Scientist: A glutamate sits amid alanines, prolines and leucines on our target, a uracil-DNA glycosylase-like domain-containing protein from Sphingomonadaceae.

The target sequence is: MDDPANPDLLADITGALDWWRDAGVDYHFLDEPREWLTPPEAPVDERGLPERRPARAPAAPAEPEVARIGADALPRDLDAFAPWWLAEPLLDDGNTAGRIAPTGPRGAKLMVLVEEPEAEDSDALLSGPQGRLLDAMLAAFGIQREAIYLASALPRHTPAPDWSALIERGIGQVVAHHIALAAPERLLVFGGNILPLIGHELPQRPAVLRQFNQEERTIPMLASWGLTALMRQPRAKPVLWRAWLEWTAA

The starting nanobody, numbered sequentially like the target, is: QVQLQESGGGLVQAGGSLRLSCAVSGSLSSIYYIGWYRQAPGKQREFVASISSDGRTKYRDSVKGRFTISRDNAKNTVYLQMNSLKPEDTAVYYCNAFLIIRGRRIRAENYWGQGTQVTVSS

Co-folded model of the target and the binder:
């Protein structure tokens, strides 16, 4: 009885320690500092991300056949956002099945934004393997999952999405508006395909520091490769960890 | 629970009109919107029109100006007036009630009718 939470806590701590051990976070890792200051010659891009198309569309492409989401259609406050997200037929050509609502408080110290729900998600975002990696990272950051604002750029699991078409549909406006409504102090983005939605270039490194700007608001943003890519490429983890430490040292 | 019964489908010539009806039973206070979806053979079900509990309407672009959704609160019935019908409007039309359930996690529940066939001949 005195230790009902200790087995769960030990599993969480063990997962966090294994994650950082694989990422080379012990002091043996610290004996190679110069490699962190020298970027790779070949681009270390979002190779764990799906197909990429140039975000450039200078030759006014044909409008999408699906309706654009106009600014007047967007919810005015965060309390209205989740019902709208679940219900709005125009987000995904009327397909509301399998949509997952964002969670967390307005004004959270950290908002975490992923590209899409996991295939197994039903009631909550990131209930599968990506969620376990996120929980291990949050434990290392000293943050409980319940304290973050957790959201996705797409409302449901969408294999191989056409990001250029989504930009033309106005999903980027939805994402930017959502971030503004959530009003986080910091934004952590997993998945480079999110950046073009909100007016940034695709990242060329596993972790980059940016600013999210919308009207009067500027929010510090750390953009990372997607969680799936991080699971498959352990050398990206120390880069993300160092970026996090530098980002939060102030 | 919500139950939905569609009626009013049929065969019509291009340029013609039909009015679909959806009788709704159950508590309307839980409903976020009532809408119409359609599914043509070999295609995914797609949104057509909706009317929210406060009376606001939305339409798929391809039907805007031709279709009108309306509600009769006394009869708990939602109508889809379809004018200037085209062969590409041929589909099974489903009435949908979309509910938002608030609890530990906000989630959606969908209720569907059995569907009514609309066939527009060229």
């Amino acid at each position: 009885m005195d230790d009902p939470a200790n087995p769960d806590l030990l599993a969480d701590i063990t997962g966090a320690l294994d994650w950082w051990r694989d990422a080379g976070v012990d002091y043996h890792f610290l004996d190679e500092p110069r490699e962190w200051l020298t970027p790779p010659e070949a681009p270390v891009d979002e190779r764990g991300l799906p197909e990429r198309r140039p975000a450039r569309a200078p030759a006014a492409p044909a409008e999408p056949e699906v309706a654009r989401i106009g600014a007047d259609a967007l919810p005015r406050d965060l309390d209205a956002f989740a019902p709208w997200w679940l219900a709005e037929p125009l987000l995904d050509d009327g397909n509301t099945a399998g949509r997952i609502a964002p969670t967390g408080p307005r004004g959270a110290k950290l908002m975490v934004l992923v590209e899409e729900p996991e295939a197994e998600d039903s009631d909550a975002l990131l209930s599968g393997p990506q969620g376990r990696l996120l929980d291990a990272m949050l434990a290392a950051f000293g943050i409980q999952r319940e304290a973050i604002y957790l959201a996705s750029a797409l409302p449901r699991h969408t294999p191989a999405p056409d990001w250029s078409a989504l930009i033309e549909r106005g999903i980027g406006q939805v994402v930017a508006h959502h971030i503004a409504l959530a009003a986080p102090e910091r934004l952590l983005v997993f998945g480079g395909n999110i950046l073009p939605l909100i007016g940034h270039e695709l990242p060329q490194r596993p972790a980059v520091l940016r600013q999210f700007n919308q009207e009067e608001r500027t929010i510090p943003m750390l953009a990372s490769w997607g969680l799936t890519a991080l699971m498959r490429q352990p050398r990206a983890k120390p880069v993300l960890w160092r970026a996090w430490l530098e980002w939060t040292a102030a | 629970q919500v139950q939905l019964q569609e009626s009013g489908g049929g065969l019509v010539q291009a340029g013609g009109s039909l009015r679909l009806s959806c009788a709704v039973s159950g508590s309307l206070s839980s409903i976020y919107y009532i809408g119409w979806y359609r599914q043509a053979p070999g295609k995914q079900r797609e949104f057509v029109a909706s009317i929210s509990s406060d009376g606001r309407t939305k339409y798929r672009d391809s039907v805007k100006g031709r279709f009108t959704i309306s509600r009769d609160n006394a009869k708990n019935t939602v109508y889809l007036q379809m004018n200037s019908l085209k062969p590409e409007d041929t589909a099974v039309y489903y009435c949908n009630a979309f509910l938002i359930i608030r609890g530990r996690r906000i989630r959606a529940e969908n209720y569907w009718g059995q569907g009514t066939q609309v066939t527009v001949s060229s």

How do they meet?

Colleague: That glutamate, Glu88, forms a salt bridge with binder Lys58, while CDR1 and CDR3 cover the neighbouring target helix. All structures and binding outcomes here are computed predictions, not assay measurements.

Scientist: How does K58R+N110L change binding?

Colleague: It sharply erodes predicted binding. Binder Lys58 pairs with target Glu88 and binder Asn110 grazes target Thr96, but the variant has no reliable pose, so contacts cannot explain the loss. The start remains the incumbent, our best so far.

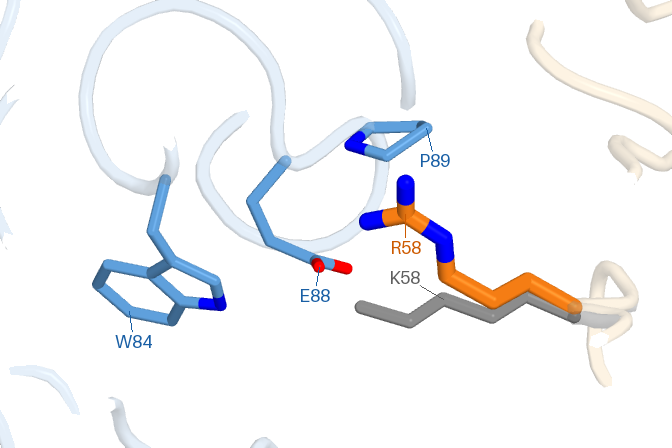
K58R overlaid on the earlier pose near target Trp84, Glu88 and Pro89, with the old side chain gray, the new orange and target residues blue. Each close-up shows one of several predicted models, with close polar atoms joined by dashes; the text counts only contacts that most of the models share.

Scientist: Quick check on K58R+R102Y: gain, loss, or wash?

Colleague: A predicted gain, and both substitutions carry forward. In CDR2, Arg58 preserves the salt bridge to target Glu88. In CDR3, Tyr102 only brushes target Pro83, where arginine brushes Asp79 too. These small differences don't reveal which substitution helps.

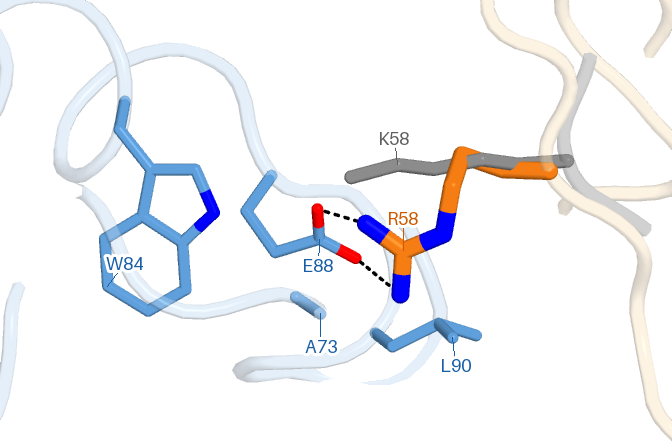
K58R beside target Ala73, Trp84, Glu88 and Leu90.

Scientist: True or false: I106V boosts affinity.

Colleague: False; predicted affinity goes down, so Ile106 stays. This CDR3 isoleucine rests against Ala82, Pro83 and Leu86 on the target helix. Valine, one carbon smaller, loses Leu86, which probably outweighs the packing gained by binder Arg58 and Tyr102.

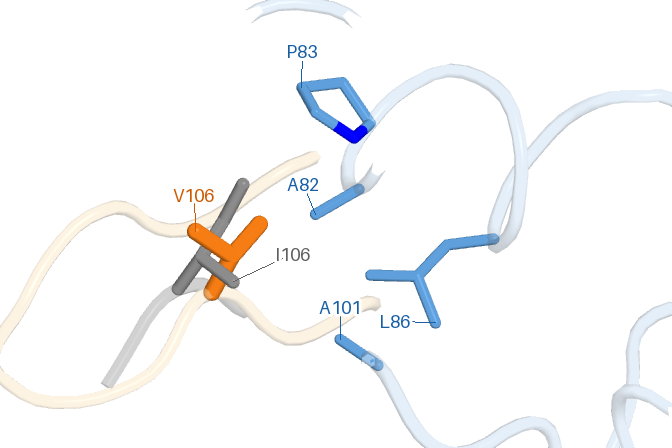
I106V beside target Ala82, Pro83, Leu86 and Ala101.

Scientist: How does Y33E+S52T compare with the incumbent?

Colleague: It falls far short in the prediction and is dropped. CDR1's Tyr33 lies against target Ala87 and Pro89, while CDR2's Ser52 has no consistent partner. The variant cannot be placed with confidence, leaving the cause unclear.

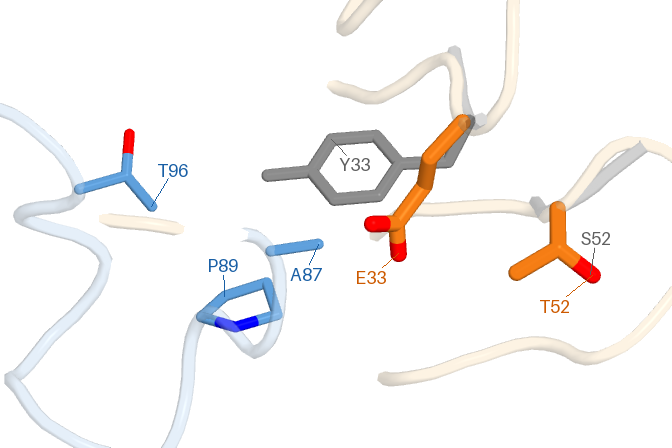
Y33E+S52T overlaid on the earlier pose near target Ala87, Pro89 and Thr96.

Scientist: What does Y33H+R105Y do to binding?

Colleague: It boosts modelled binding and becomes the incumbent. Binder His33 gives up target Pro89 but stays against Ala87 and hydrogen-bonds to its backbone. In CDR3, Tyr105 covers target Ala124 as well as arginine's partner, Asp123. Either the hydrogen bond or the broad ring could help; this trial doesn't separate them.

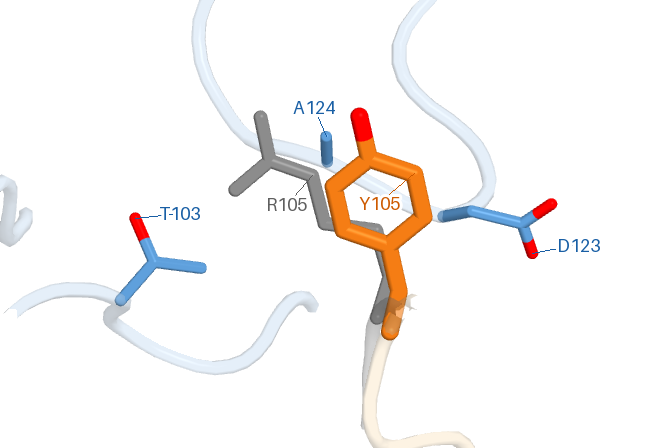
R105Y near target Thr103, Asp123 and Ala124, with the old binder overlaid on the new pose.

Scientist: Is F98I a gain, a loss, or a wash?

Colleague: A computed gain, and it is kept. In CDR3, Ile98 retains phenylalanine's contacts with target Ala87 and Thr96 but not Leu86. Binder Tyr32 now meets target Trp84 and hydrogen-bonds to its backbone, while binder His33 trades its hydrogen bond for contact with target Pro89. The smaller side chain may let CDR1 settle differently.

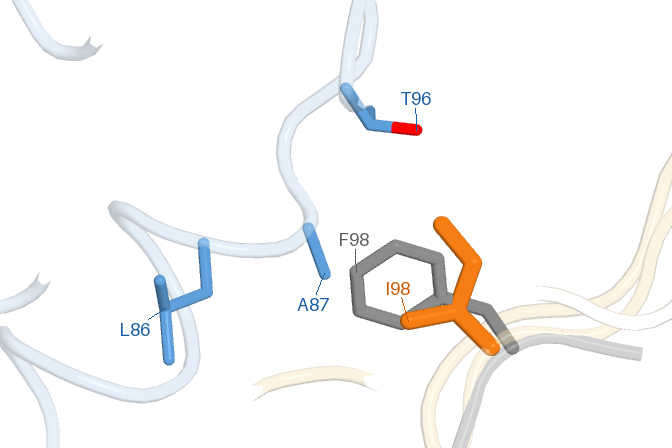
F98I beside target Leu86, Ala87 and Thr96.

Scientist: True or false: H33V+R58L raises affinity.

Colleague: False; expected affinity stays about level, and the incumbent stands. Binder His33 touches target Ala87 and Pro89, whereas valine only skims Ala87. Binder Leu58 keeps arginine's contacts with target Pro89 and Leu90 but loses Glu88. The contacts don't explain why those losses cost so little.

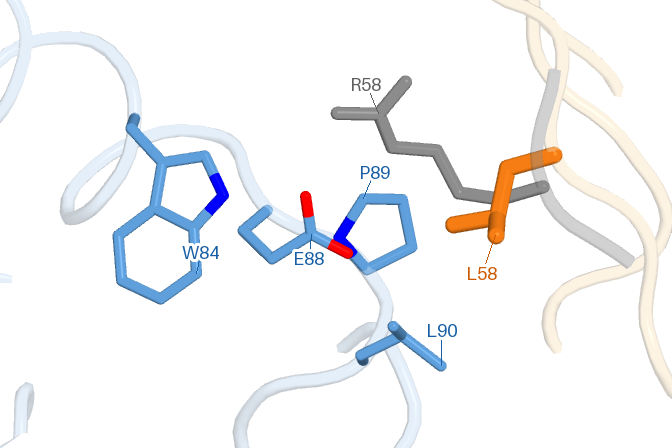
R58L beside target Trp84, Glu88, Pro89 and Leu90.

Scientist: How does H33I+I106M stand against the incumbent?

Colleague: It matches it closely in predicted affinity and isn't adopted. Binder Ile33 keeps target Pro89 but loses Ala87. Binder Met106 reaches target Ala82, Pro83 and Leu86 just as isoleucine does, suggesting that another sufficiently long nonpolar chain can serve there.

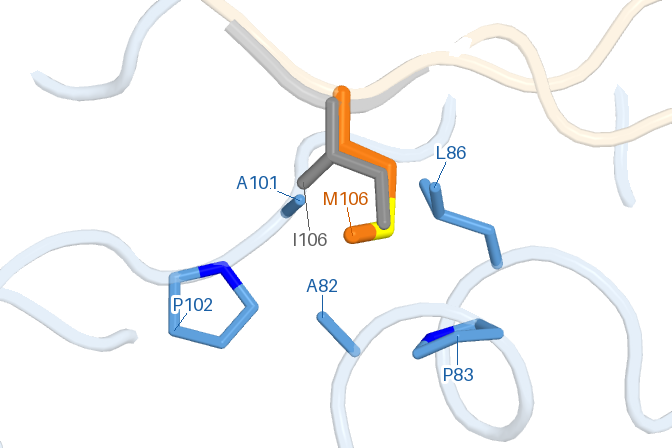
I106M beside target Ala82, Pro83, Leu86, Ala101 and Pro102.

Scientist: Briefly, how does H33Y+R58Y+Y105N change binding?

Colleague: It greatly erodes predicted binding and is discarded. Binder Tyr33 adds a hydrogen bond to target Glu88, but binder Tyr58 loses the salt bridge. Binder Asn105 scarcely reaches target Asp123 and Ala124, which tyrosine covers, and binder Tyr32 lets go of target Trp84. These losses may add up, though none is isolated.

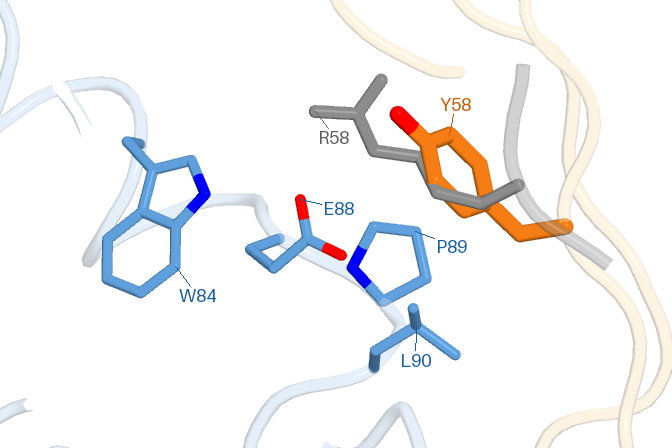
R58Y beside target Trp84, Glu88, Pro89 and Leu90.

Scientist: Gain, loss, or wash for R56E+R58L?

Colleague: A predicted loss, so neither is kept. CDR2's Arg56 hydrogen-bonds to the backbone of target Asp72, despite the like charge of target Arg76 nearby; glutamate finds no lasting contact. Binder Leu58 again loses target Glu88. Since leucine is tolerated alongside H33V, R56E is the likelier cause, though that is an inference.

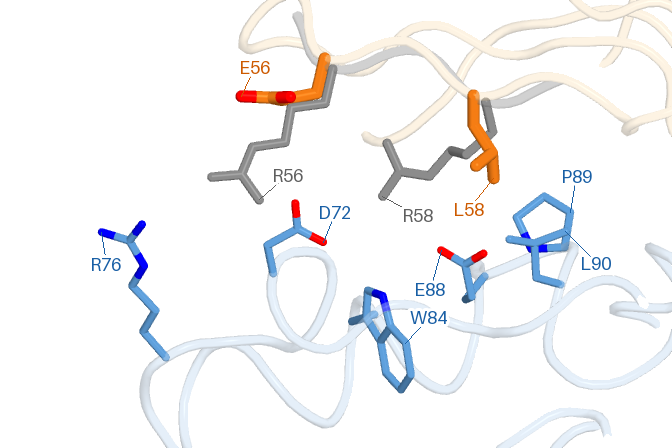
R56E+R58L near target Asp72, Arg76, Glu88, Pro89 and Leu90.

Scientist: True or false: H33E+S52T+N110L improves affinity.

Colleague: True, predicted affinity goes up, and all three carry forward. In CDR3, Leu110 exchanges asparagine's hydrogen bond to target Thr96 for nonpolar contact with Ala97. Binder Glu33 keeps target Ala87 but loses Pro89, and binder Thr52, like serine, has no regular partner. The new packing may help, but credit can't be assigned. All three appear in earlier, much poorer variants, so the surrounding sequence seems to matter.

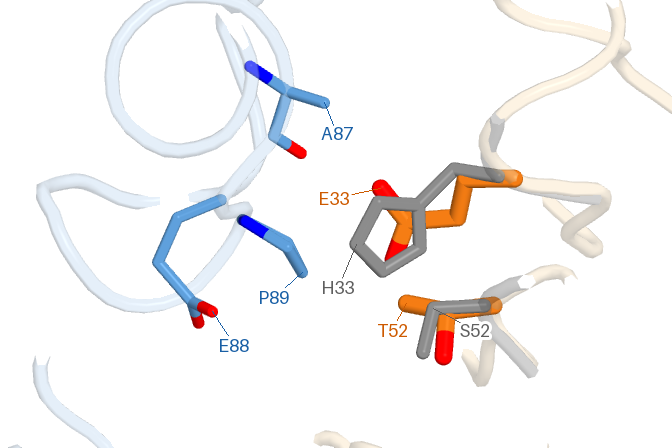
H33E+S52T near target Ala87, Glu88 and Pro89.

Scientist: How does R58W compare with that incumbent?

Colleague: It falls short in modelled affinity, so binder Arg58 stays. Tryptophan still touches target Glu88 and Pro89, but loses Leu90 and replaces the salt bridge with a hydrogen bond. Arginine's flexible chain and charged tip probably suit this mixed surface better than a rigid, neutral ring.

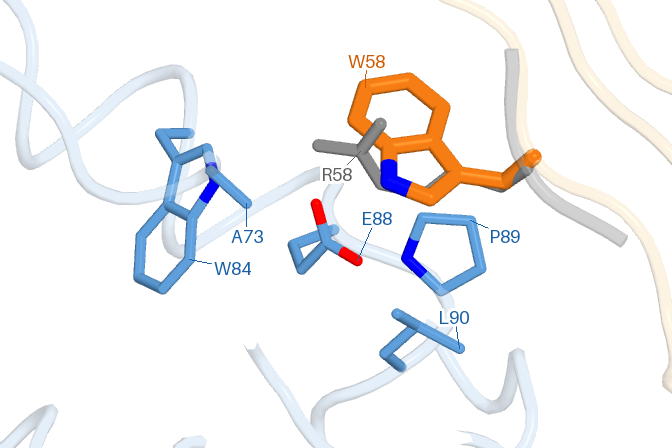
R58W beside target Trp84, Glu88, Pro89 and Leu90.

Scientist: What is the effect of S50W+A108I on binding?

Colleague: It severely erodes predicted binding, and the incumbent holds. CDR2's Ser50 grazes target Pro89, and CDR3's Ala108 sits against target Leu86. Larger side chains might crowd the interface, but there is no trustworthy pose to confirm it.

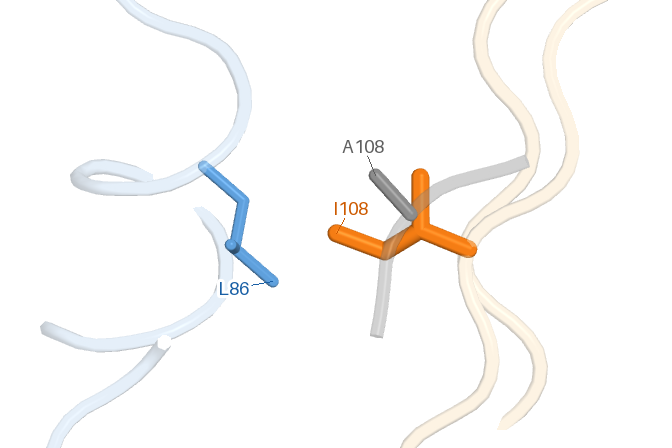
A108I overlaid on the earlier pose beside target Leu86.

Scientist: Quick check on R58S+Y102M+Y105M: gain, loss, or wash?

Colleague: A large predicted loss, so none is kept. The binder gives up Arg58, which spans target Glu88 to Leu90, Tyr105, which covers target Thr103, Asp123 and Ala124, and the marginal Tyr102. With no dependable pose, the blame can't be divided.

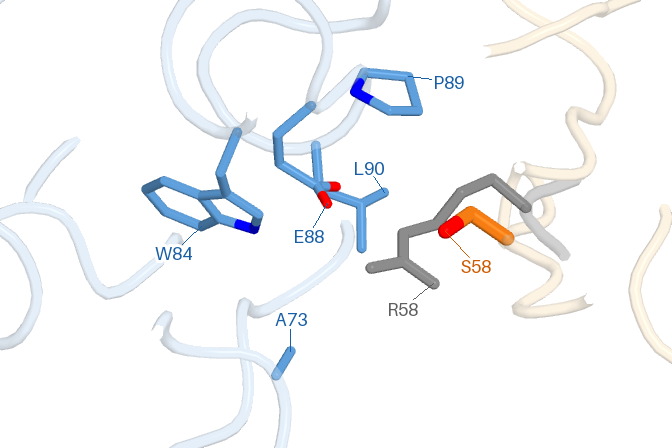
R58S beside target Trp84, Glu88, Pro89 and Leu90.

Scientist: Which design is best overall?

Colleague: The one carrying Y33E+S52T+K58R+F98I+R102Y+R105Y+N110L. It is predicted to bind far better than the start, with a confidently modelled interface.

Its sequence is: QVQLQESGGGLVQAGGSLRLSCAVSGSLSSIYEIGWYRQAPGKQREFVASITSDGRTRYRDSVKGRFTISRDNAKNTVYLQMNSLKPEDTAVYYCNAILIIYGRYIRAELYWGQGTQVTVSS

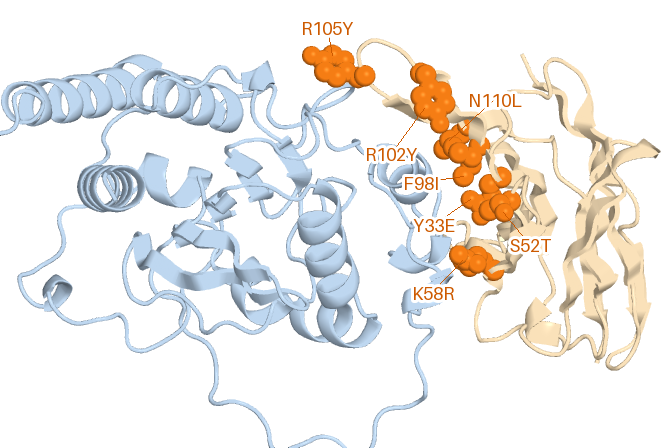
The final complex, with the target pale blue, the binder pale orange and side chains that differ from the start as orange spheres.

Scientist: So what does this target want from a binder?

Colleague: The predictions favor largely nonpolar cover for the target helix from Ala82 to Ala87, supplied by binder Tyr32, Ile98, Ile100, Ile106 and Ala108. They favor binder Arg58 across target Glu88, Pro89 and Leu90, although leucine is tolerated in one combination. Binder Tyr105 against the target's Asp123 loop and binder Leu110 against target Ala97 look useful, but arrive with other substitutions. In the framework, Tyr37 and Asp61 hydrogen-bond to target backbone, and Phe47 meets target Pro89.

Binder position 33 accepts varied chemistry, depending on context. The predictions argue against valine at 106, phenylalanine at 98 and tryptophan at 58, and, less certainly, against reversing the charge at 56, removing the ring at 105, or enlarging 50 and 108 together.